Learning what RidA wants from an antibody

An arginine on a loop of the enamine deaminase RidA lies at the heart of this site, with lysines, a tryptophan and a phenylalanine nearby. The binder is an antibody Fv that meets them with both chains. Every structure and every effect on binding described here comes from computation, not from measurement.

The target sequence is: MKHILPAGWARPKGYSNGIIAKGEVFFIAGVVGWNNDEVFESDNLVDQFRQALLNIRAILEAGNAGPEHITRMTWYVTEMDGYRTQLPEFGAIYKEIIGKNFPVMACVGVTALVERQAKIEIEVTAVL

The starting design is: VH: QITLKESGPTLVKPTQTLTLTCTFSGFSLTEDSLGLSWIRQPPGKALEWLASIYSNDIKHYNPSLKSRLTVTKDTSKNQVVLTMTNMDPVDTATYYCARLDLQTLDYWGQGTLVTVSS VL: DIQMTQSPSSLSTSVGDRVTITCRASQDINFDLAWYQQKPGKAPKLLIYDADDLQSGVASRFSGSGSGTDFTFTISSLQPEDVATYFCQQDSDLRWTFGQGTKLEIK

The predicted pose of the binder on its target:
Amino acid sequence: MKHILPAGWARPKGYSNGIIAKGEVFFIAGVVGWNNDEVFESDNLVDQFRQALLNIRAILEAGNAGPEHITRMTWYVTEMDGYRTQLPEFGAIYKEIIGKNFPVMACVGVTALVERQAKIEIEVTAVL
Amino acid sequence: QITLKESGPTLVKPTQTLTLTCTFSGFSLTEDSLGLSWIRQPPGKALEWLASIYSNDIKHYNPSLKSRLTVTKDTSKNQVVLTMTNMDPVDTATYYCARLDLQTLDYWGQGTLVTVSS
Amino acid sequence: DIQMTQSPSSLSTSVGDRVTITCRASQDINFDLAWYQQKPGKAPKLLIYDADDLQSGVASRFSGSGSGTDFTFTISSLQPEDVATYFCQQDSDLRWTFGQGTKLEIK
Repeated sequence: MKHILPAGWARPKGYSNGIIAKGEVFFIAGVVGWNNDEVFESDNLVDQFRQALLNIRAILEAGNAGPEHITRMTWYVTEMDGYRTQLPEFGAIYKEIIGKNFPVMACVGVTALVERQAKIEIEVTAVL
Repeated sequence: QITLKESGPTLVKPTQTLTLTCTFSGFSLTEDSLGLSWIRQPPGKALEWLASIYSNDIKHYNPSLKSRLTVTKDTSKNQVVLTMTNMDPVDTATYYCARLDLQTLDYWGQGTLVTVSS
Repeated sequence: DIQMTQSPSSLSTSVGDRVTITCRASQDINFDLAWYQQKPGKAPKLLIYDADDLQSGVASRFSGSGSGTDFTFTISSLQPEDVATYFCQQDSDLRWTFGQGTKLEIK
């Protein structure tokens, strides 16, 4: 895949402005931070983010892919101020689970998620 | 094969204006991600970035030297020109041009030593 | 400006030894760090970009690691041709700042 940054633009912090990719497209549903029995073990936003990323990595592995194949992530959060005030924690968890892989990203606040306990849902597209 | 070469005077008197030309081959500044930077290294000292110019003519200058620097390009000649005004003996250094691929300085010229003295 | 501080300033060691050089940024630069080798009278040569990606044609004994503010450059087994000054450089902003360098010598 090829990461796109217009010439002379400042480097984006922890994401890519654009990606051109060619290959097999792997669509991953919106993933929430529950365990493999669909039980939320925490109501904490950061804990749910960690578990959501672990679930995404498990889905990637099942499709013979890894975090390096991710081209796009969209983060839906119910508590945007919780995200903004905990950026270092999110960054550390992201580096731990996804590593040095920075897809195109959006992070948006939403009023609700379908799962009542969910505080974050993450939608991923990968290309192999 | 990517090459870059610096050319210009090797001796400049204090207060004069230095003009250096970087001539390059193996790439063109018509490619969206590409640019060129000027970097200098005083004898025995650290490298210091001076200026950058990208294919879209966006320019960046070291803020401490910005009032003295001008960078321009001629894409038809594969050249980038650095002008530095009001030279002083402390500006004695080896001057390099290097290719930018996004923000990475991946290929460097051999450098040219510029001595500033009376 | 983002300041880059290298340690040590010089190092003398033996062929075959493991060499470690550290670089600290004055603020978080994510993975946006490069390592260069410069031999006397020569231009810098890019060895590592994005903290840990090896440039094409560079020997595998060279490696990098780290993120944020703390970075490490390693030569797994020092060779005679590795005598040089090594620099870190950040490219997180549009101001390309360099470390002061580490002179590496063989005993």

Numbering runs sequentially along each chain and follows no antibody scheme. Binder residues are marked heavy-chain or light-chain, and all others are RidA's. Each mutant is built from and compared with the baseline, the best design so far.

What happens with methionine in place of heavy-chain Ser55 and glutamate in place of light-chain Asp53?

Result: Predicted affinity falls, and the baseline stays. The serine only grazes RidA's Ala7, while the aspartate forms a salt bridge with Lys100. Glutamate keeps the charge but adds length, which may spoil the fit. The mutant has no reliable modelled pose, however, so its contacts are unknown.

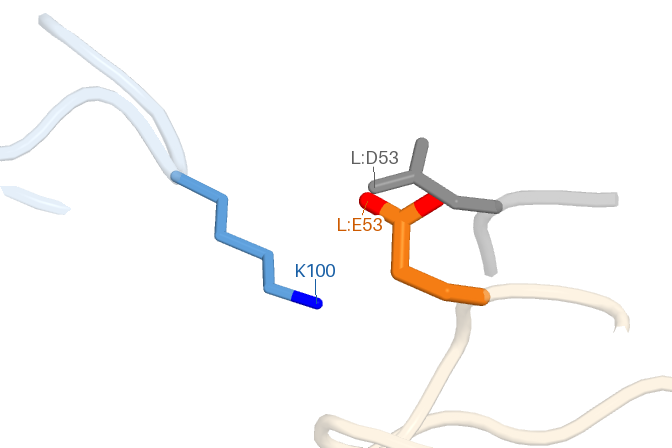
Glutamate in place of light-chain Asp53 near RidA's Lys100, with the old side chain gray, the new one orange and the target blue. These views use one predicted model apiece and draw its polar contacts as dashes; the description keeps to bonds found in a majority of the models.

How about serine in place of heavy-chain His60 and aspartate in place of light-chain Phe31?

Result: This mutant ranks lower and is dropped. The histidine hydrogen-bonds to the backbone of Gly8, and the phenylalanine rests against Lys95, Lys100 and Phe102. The new contacts are uncertain, but serine may be too short, and a negative charge may not make up for a lost ring.

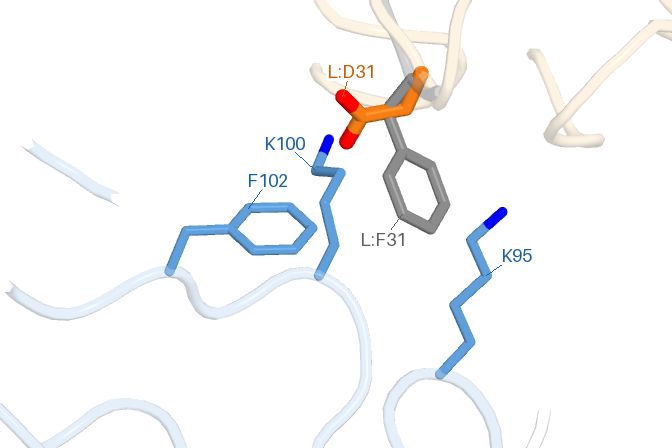
Aspartate in place of light-chain Phe31, overlaid on the baseline pose beside RidA's Lys95, Lys100 and Phe102.

What comes of phenylalanine in place of heavy-chain Tyr54 and asparagine in place of light-chain Asp32?

Result: Predicted affinity decreases, so neither swap is kept. The tyrosine lies against Ala7 and Gly8, and the aspartate pairs with Arg11. One swap removes a hydroxyl and the other a charge, and without a dependable pose either could be responsible.

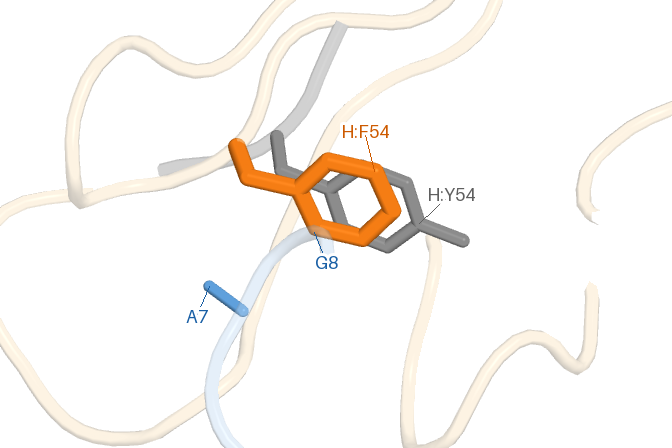
Phenylalanine in place of heavy-chain Tyr54, beside RidA's Ala7 and Gly8.

How does the design fare with methionine in place of heavy-chain Ser55 and tryptophan in place of light-chain Phe31?

Result: It ranks lower, and the baseline holds. Tryptophan may be too bulky where phenylalanine meets Lys95, Lys100 and Phe102. The pose is uncertain, though, and the methionine near Ala7 could also be at fault.

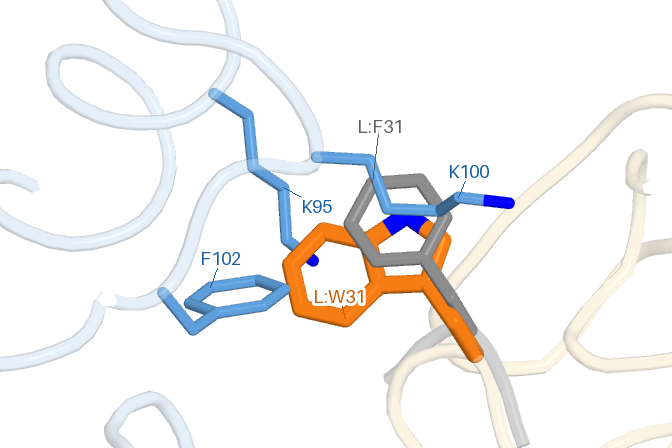
Tryptophan in place of light-chain Phe31, overlaid on the baseline pose near RidA's Lys95, Lys100 and Phe102.

What about valine in place of heavy-chain Gln103 and tyrosine in place of light-chain Asp53?

Result: Predicted affinity falls, and the pair is set aside. The glutamine leans on Arg11 and hydrogen-bonds to its backbone. No trustworthy pose emerges, but valine's side chain cannot make such a bond, and tyrosine lacks the charge that pairs with Lys100.

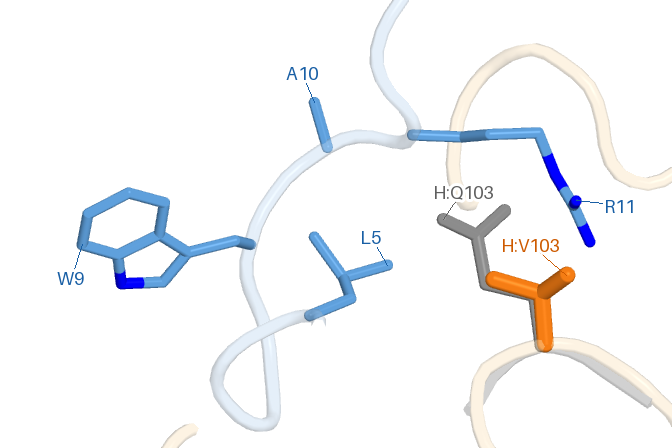
Valine in place of heavy-chain Gln103, overlaid on the baseline pose with RidA's Leu5, Trp9, Ala10 and Arg11.

What follows from tyrosine in place of heavy-chain Asp32 and leucine in place of heavy-chain Tyr54?

Result: The mutant ranks lower and is discarded. The aspartate hardly reaches Ala7, whereas the original tyrosine covers Ala7 and Gly8. Branched leucine may suit this stretch less than a flat ring does, though no firm pose confirms it.

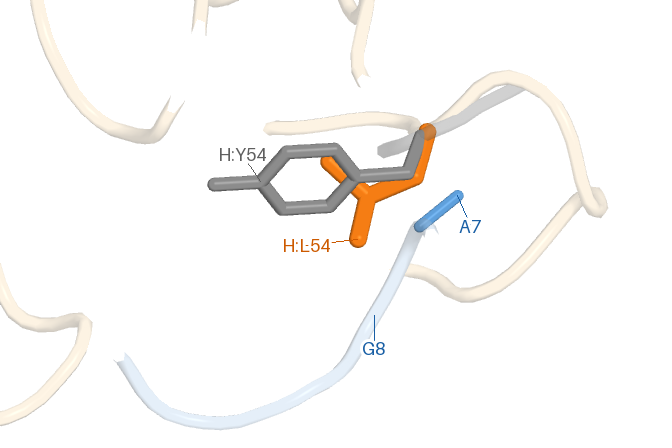
Leucine in place of heavy-chain Tyr54, next to RidA's Ala7 and Gly8.

What if tryptophan stands in place of both light-chain Phe31 and light-chain Asp53?

Result: Predicted affinity decreases, leaving the baseline unchanged. Both original residues touch Lys100. The large rings cannot be placed with confidence, but crowding and the lost salt bridge are plausible causes.

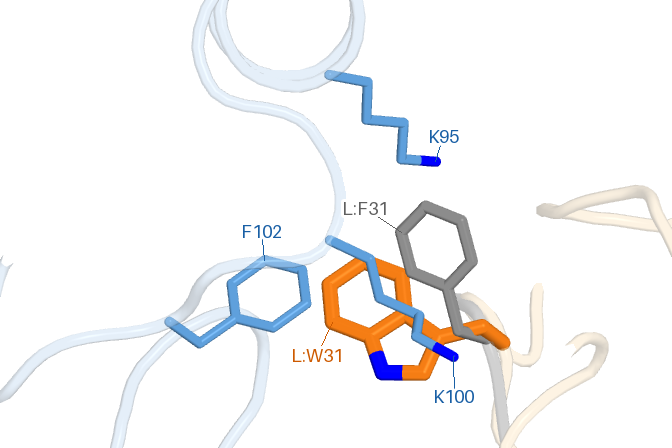
Tryptophan in place of light-chain Phe31, laid over the baseline pose with RidA's Lys95, Lys100 and Phe102.

Where does a mutant land with leucine in place of heavy-chain Asp32 and phenylalanine in place of heavy-chain Tyr54?

Result: It ranks lower and is not kept. Both positions start out by Ala7, and their new contacts are unresolved. Every mutant lacking this tyrosine has lost ground, which suggests its hydroxyl matters, although it never changes alone.

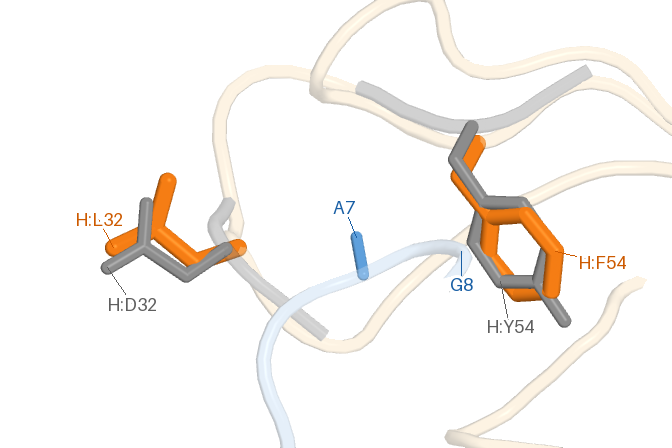
Phenylalanine in place of heavy-chain Tyr54 and leucine in place of heavy-chain Asp32, overlaid on the baseline pose by RidA's Ala7 and Gly8.

What is the effect of glutamate in place of light-chain Ser92 and valine in place of light-chain Leu94?

Result: Predicted affinity is about the same, and the baseline is retained. The serine hydrogen-bonds to Lys13, and the leucine sits against Trp9 and Ala10. Glutamate and valine could fill similar roles, but the pose is too uncertain to tell.

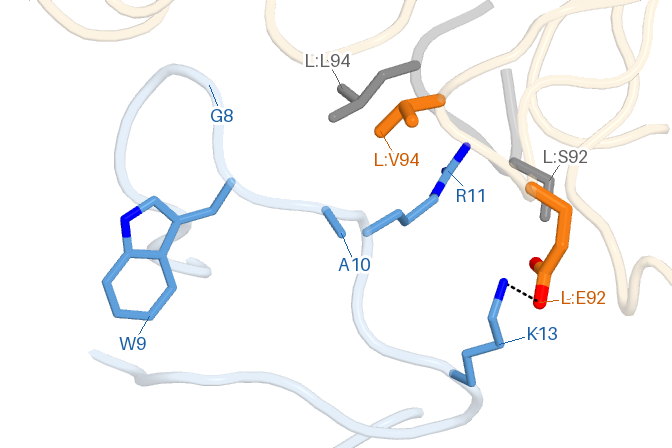
Glutamate in place of light-chain Ser92 and valine in place of light-chain Leu94, near RidA's Trp9, Ala10 and Lys13.

How about serine in place of light-chain Tyr49 and phenylalanine in place of light-chain Leu94?

Result: The pair ranks lower and is dropped. The tyrosine, a framework residue, only brushes Lys100 but may support the neighboring loop. Phenylalanine may fit against Trp9 and Ala10 less well than leucine. With no settled pose, both ideas remain guesses.

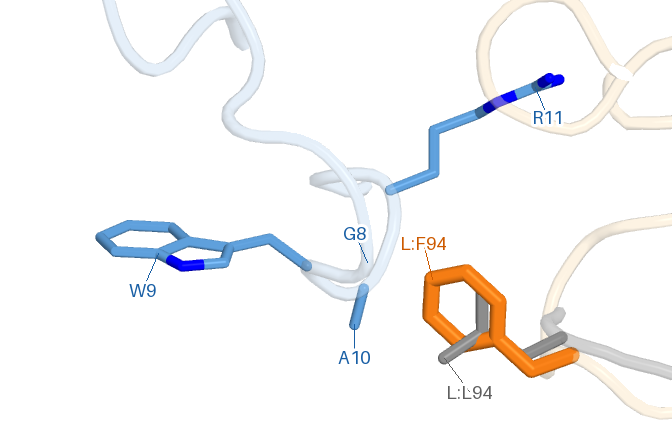
Phenylalanine in place of light-chain Leu94, beside RidA's Gly8, Trp9, Ala10 and Arg11.

What happens with methionine in place of light-chain Phe31 and threonine in place of light-chain Ser92?

Result: Predicted affinity falls, so the baseline stands. Methionine gives up the ring next to Phe102, and threonine adds a methyl beside the hydroxyl that bonds to Lys13. Either might hurt, and the new arrangement is unclear.

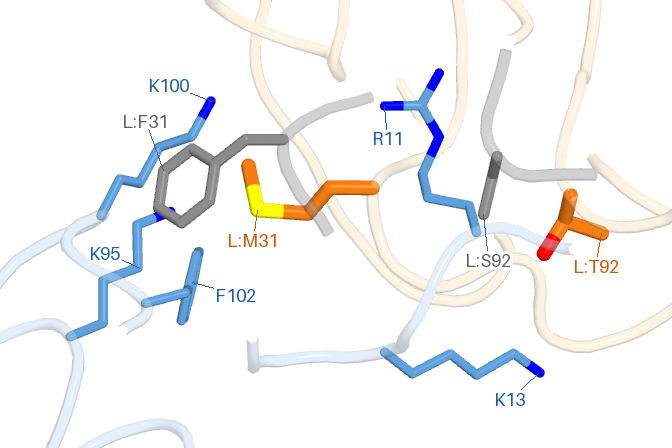
Methionine in place of light-chain Phe31 and threonine in place of light-chain Ser92, with RidA's Arg11, Lys13, Lys95, Lys100 and Phe102.

What comes of histidine in place of light-chain Tyr49 and phenylalanine in place of light-chain Asp52?

Result: This mutant ranks lower and is left behind. The aspartate forms a salt bridge with Lys100, which the tyrosine merely skims. Losing that charge is a likely cause, although the mutant cannot be positioned reliably.

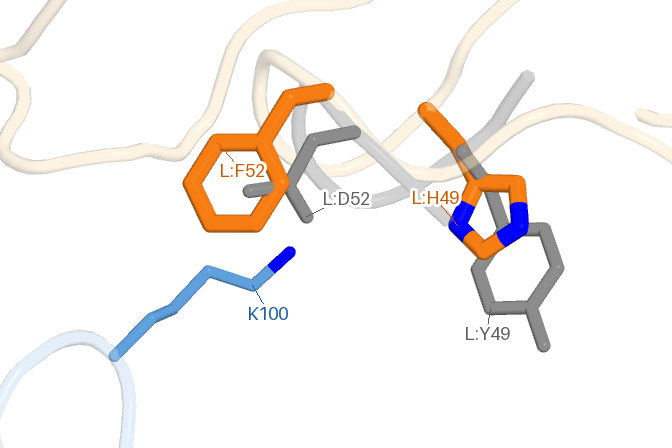
Phenylalanine in place of light-chain Asp52 and histidine in place of light-chain Tyr49, around RidA's Lys100.

What if asparagine stands in place of both heavy-chain His60 and light-chain Phe31?

Result: Predicted affinity decreases, and neither swap survives. The pose is doubtful, but a small amide may neither reach the Gly8 backbone as histidine does nor cover Lys95, Lys100 and Phe102 as phenylalanine does.

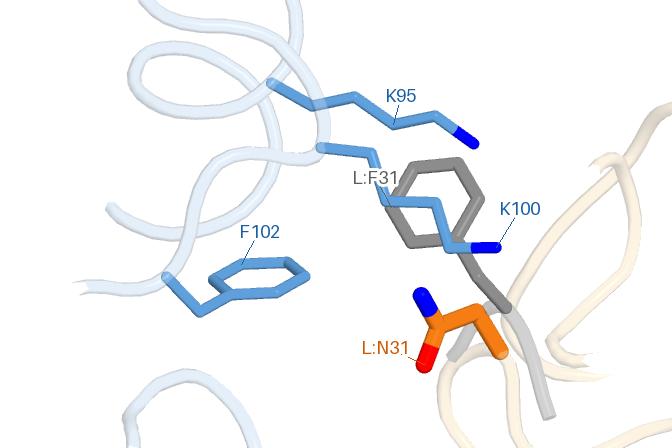
Asparagine in place of light-chain Phe31, facing RidA's Lys95, Lys100 and Phe102.

How does the design fare with phenylalanine in place of light-chain Asn30 and tyrosine in place of light-chain Phe31?

Result: Predicted affinity rises sharply, and this mutant becomes the baseline. Where the asparagine only skirts Gly14, Lys95 and Phe102, the new phenylalanine presses against Lys13, Gly14 and Phe102. The tyrosine keeps a ring on Lys100 and Phe102, though no longer on Lys95, and light-chain Asp32 gains a salt bridge with Lys13. Covering an underused surface while staying aromatic next door probably helps, but neither swap can be credited alone.

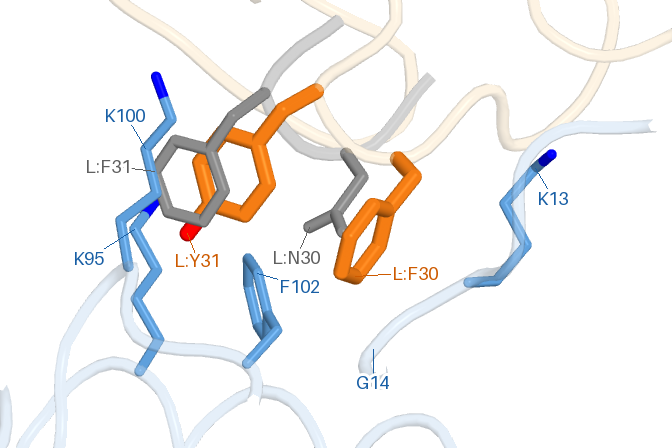
Phenylalanine in place of light-chain Asn30 and tyrosine in place of light-chain Phe31, with RidA's Lys13, Gly14, Lys95, Lys100 and Phe102.

What about lysine in place of heavy-chain Leu102 and tryptophan in place of light-chain Asp32?

Result: The mutant ranks higher, and both swaps enter the baseline. The lysine keeps leucine's contact with Leu5 and adds a hydrogen bond to the backbone of His3. The tryptophan gives up the salt bridges to Arg11 and Lys13, but lies against Arg11 and Pro12 and hydrogen-bonds to the Pro12 backbone. Meanwhile, Lys13 loses its hydrogen bonds with light-chain Ser92 and gains one with the backbone of light-chain Asp28. Broader packing and new backbone bonds seem to outweigh the lost charge pairs.

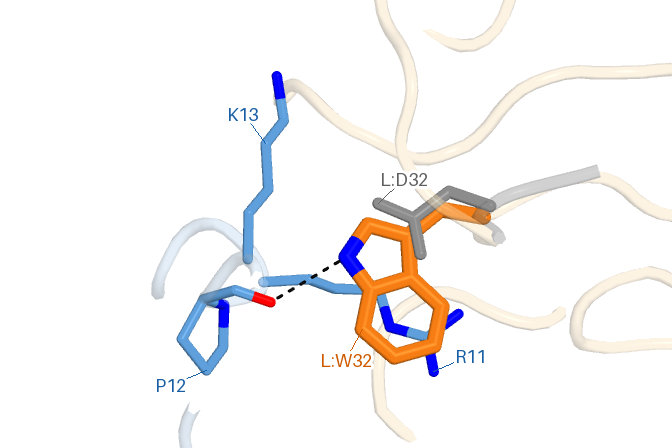
Tryptophan in place of light-chain Asp32, beside RidA's Arg11, Pro12 and Lys13.

What follows from isoleucine in place of heavy-chain Ser55 and methionine in place of heavy-chain Lys102?

Result: Predicted affinity increases, and both swaps are kept. The methionine stays on Leu5, loses the bond to His3, and hydrogen-bonds to Arg11 through its own backbone. The isoleucine, like the serine, scarcely meets Ala7. Nearby, heavy-chain Asp32 settles against Pro6 and Ala7, heavy-chain Ile58 reaches Ala7, and heavy-chain Asn56 loses its bond to the Ala7 backbone. The gain may reflect this resettling as much as either side chain.

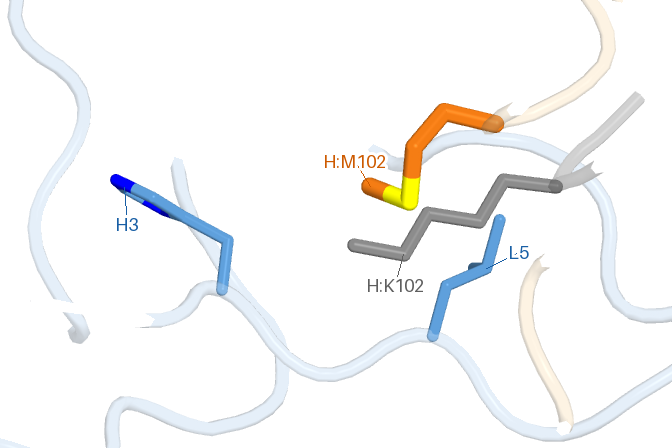
Methionine in place of heavy-chain Lys102, near RidA's His3 and Leu5.

This last mutant is the best overall, ranking far higher than the start, with a confidently predicted interface. It carries heavy-chain Ile55 and Met102 and light-chain Phe30, Tyr31 and Trp32.

Its sequence is: VH: QITLKESGPTLVKPTQTLTLTCTFSGFSLTEDSLGLSWIRQPPGKALEWLASIYINDIKHYNPSLKSRLTVTKDTSKNQVVLTMTNMDPVDTATYYCARLDMQTLDYWGQGTLVTVSS VL: DIQMTQSPSSLSTSVGDRVTITCRASQDIFYWLAWYQQKPGKAPKLLIYDADDLQSGVASRFSGSGSGTDFTFTISSLQPEDVATYFCQQDSDLRWTFGQGTKLEIK

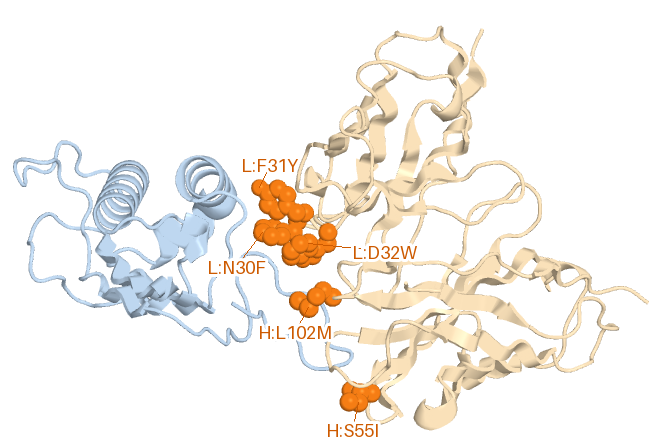
The whole final complex, with RidA pale blue, the binder pale orange and the side chains that differ from the start as orange spheres.

So what does RidA want? The predictions favor an aromatic run at light-chain positions 30 to 32, covering the target from Arg11 to Gly14 along with Lys95, Lys100 and Phe102. They also favor acids around that run, with light-chain Asp52 and Asp53 facing RidA's Lys100, and light-chain Asp50 and Asp91 facing its Arg11. Along the target loop from Leu5 to Ala10, packing comes chiefly from heavy-chain Tyr54, Ile58 and Met102 and light-chain Leu94, while polar heavy-chain His60 and Gln103 bond to the target's backbone.

The predictions discourage small polar residues, methionine or tryptophan at light-chain position 31, rings in place of the acids at light-chain positions 52 and 53, and the replacements tried for heavy-chain Tyr54, His60 and Gln103. Because every swap comes with a partner, each of these cautions is an inference from pairs.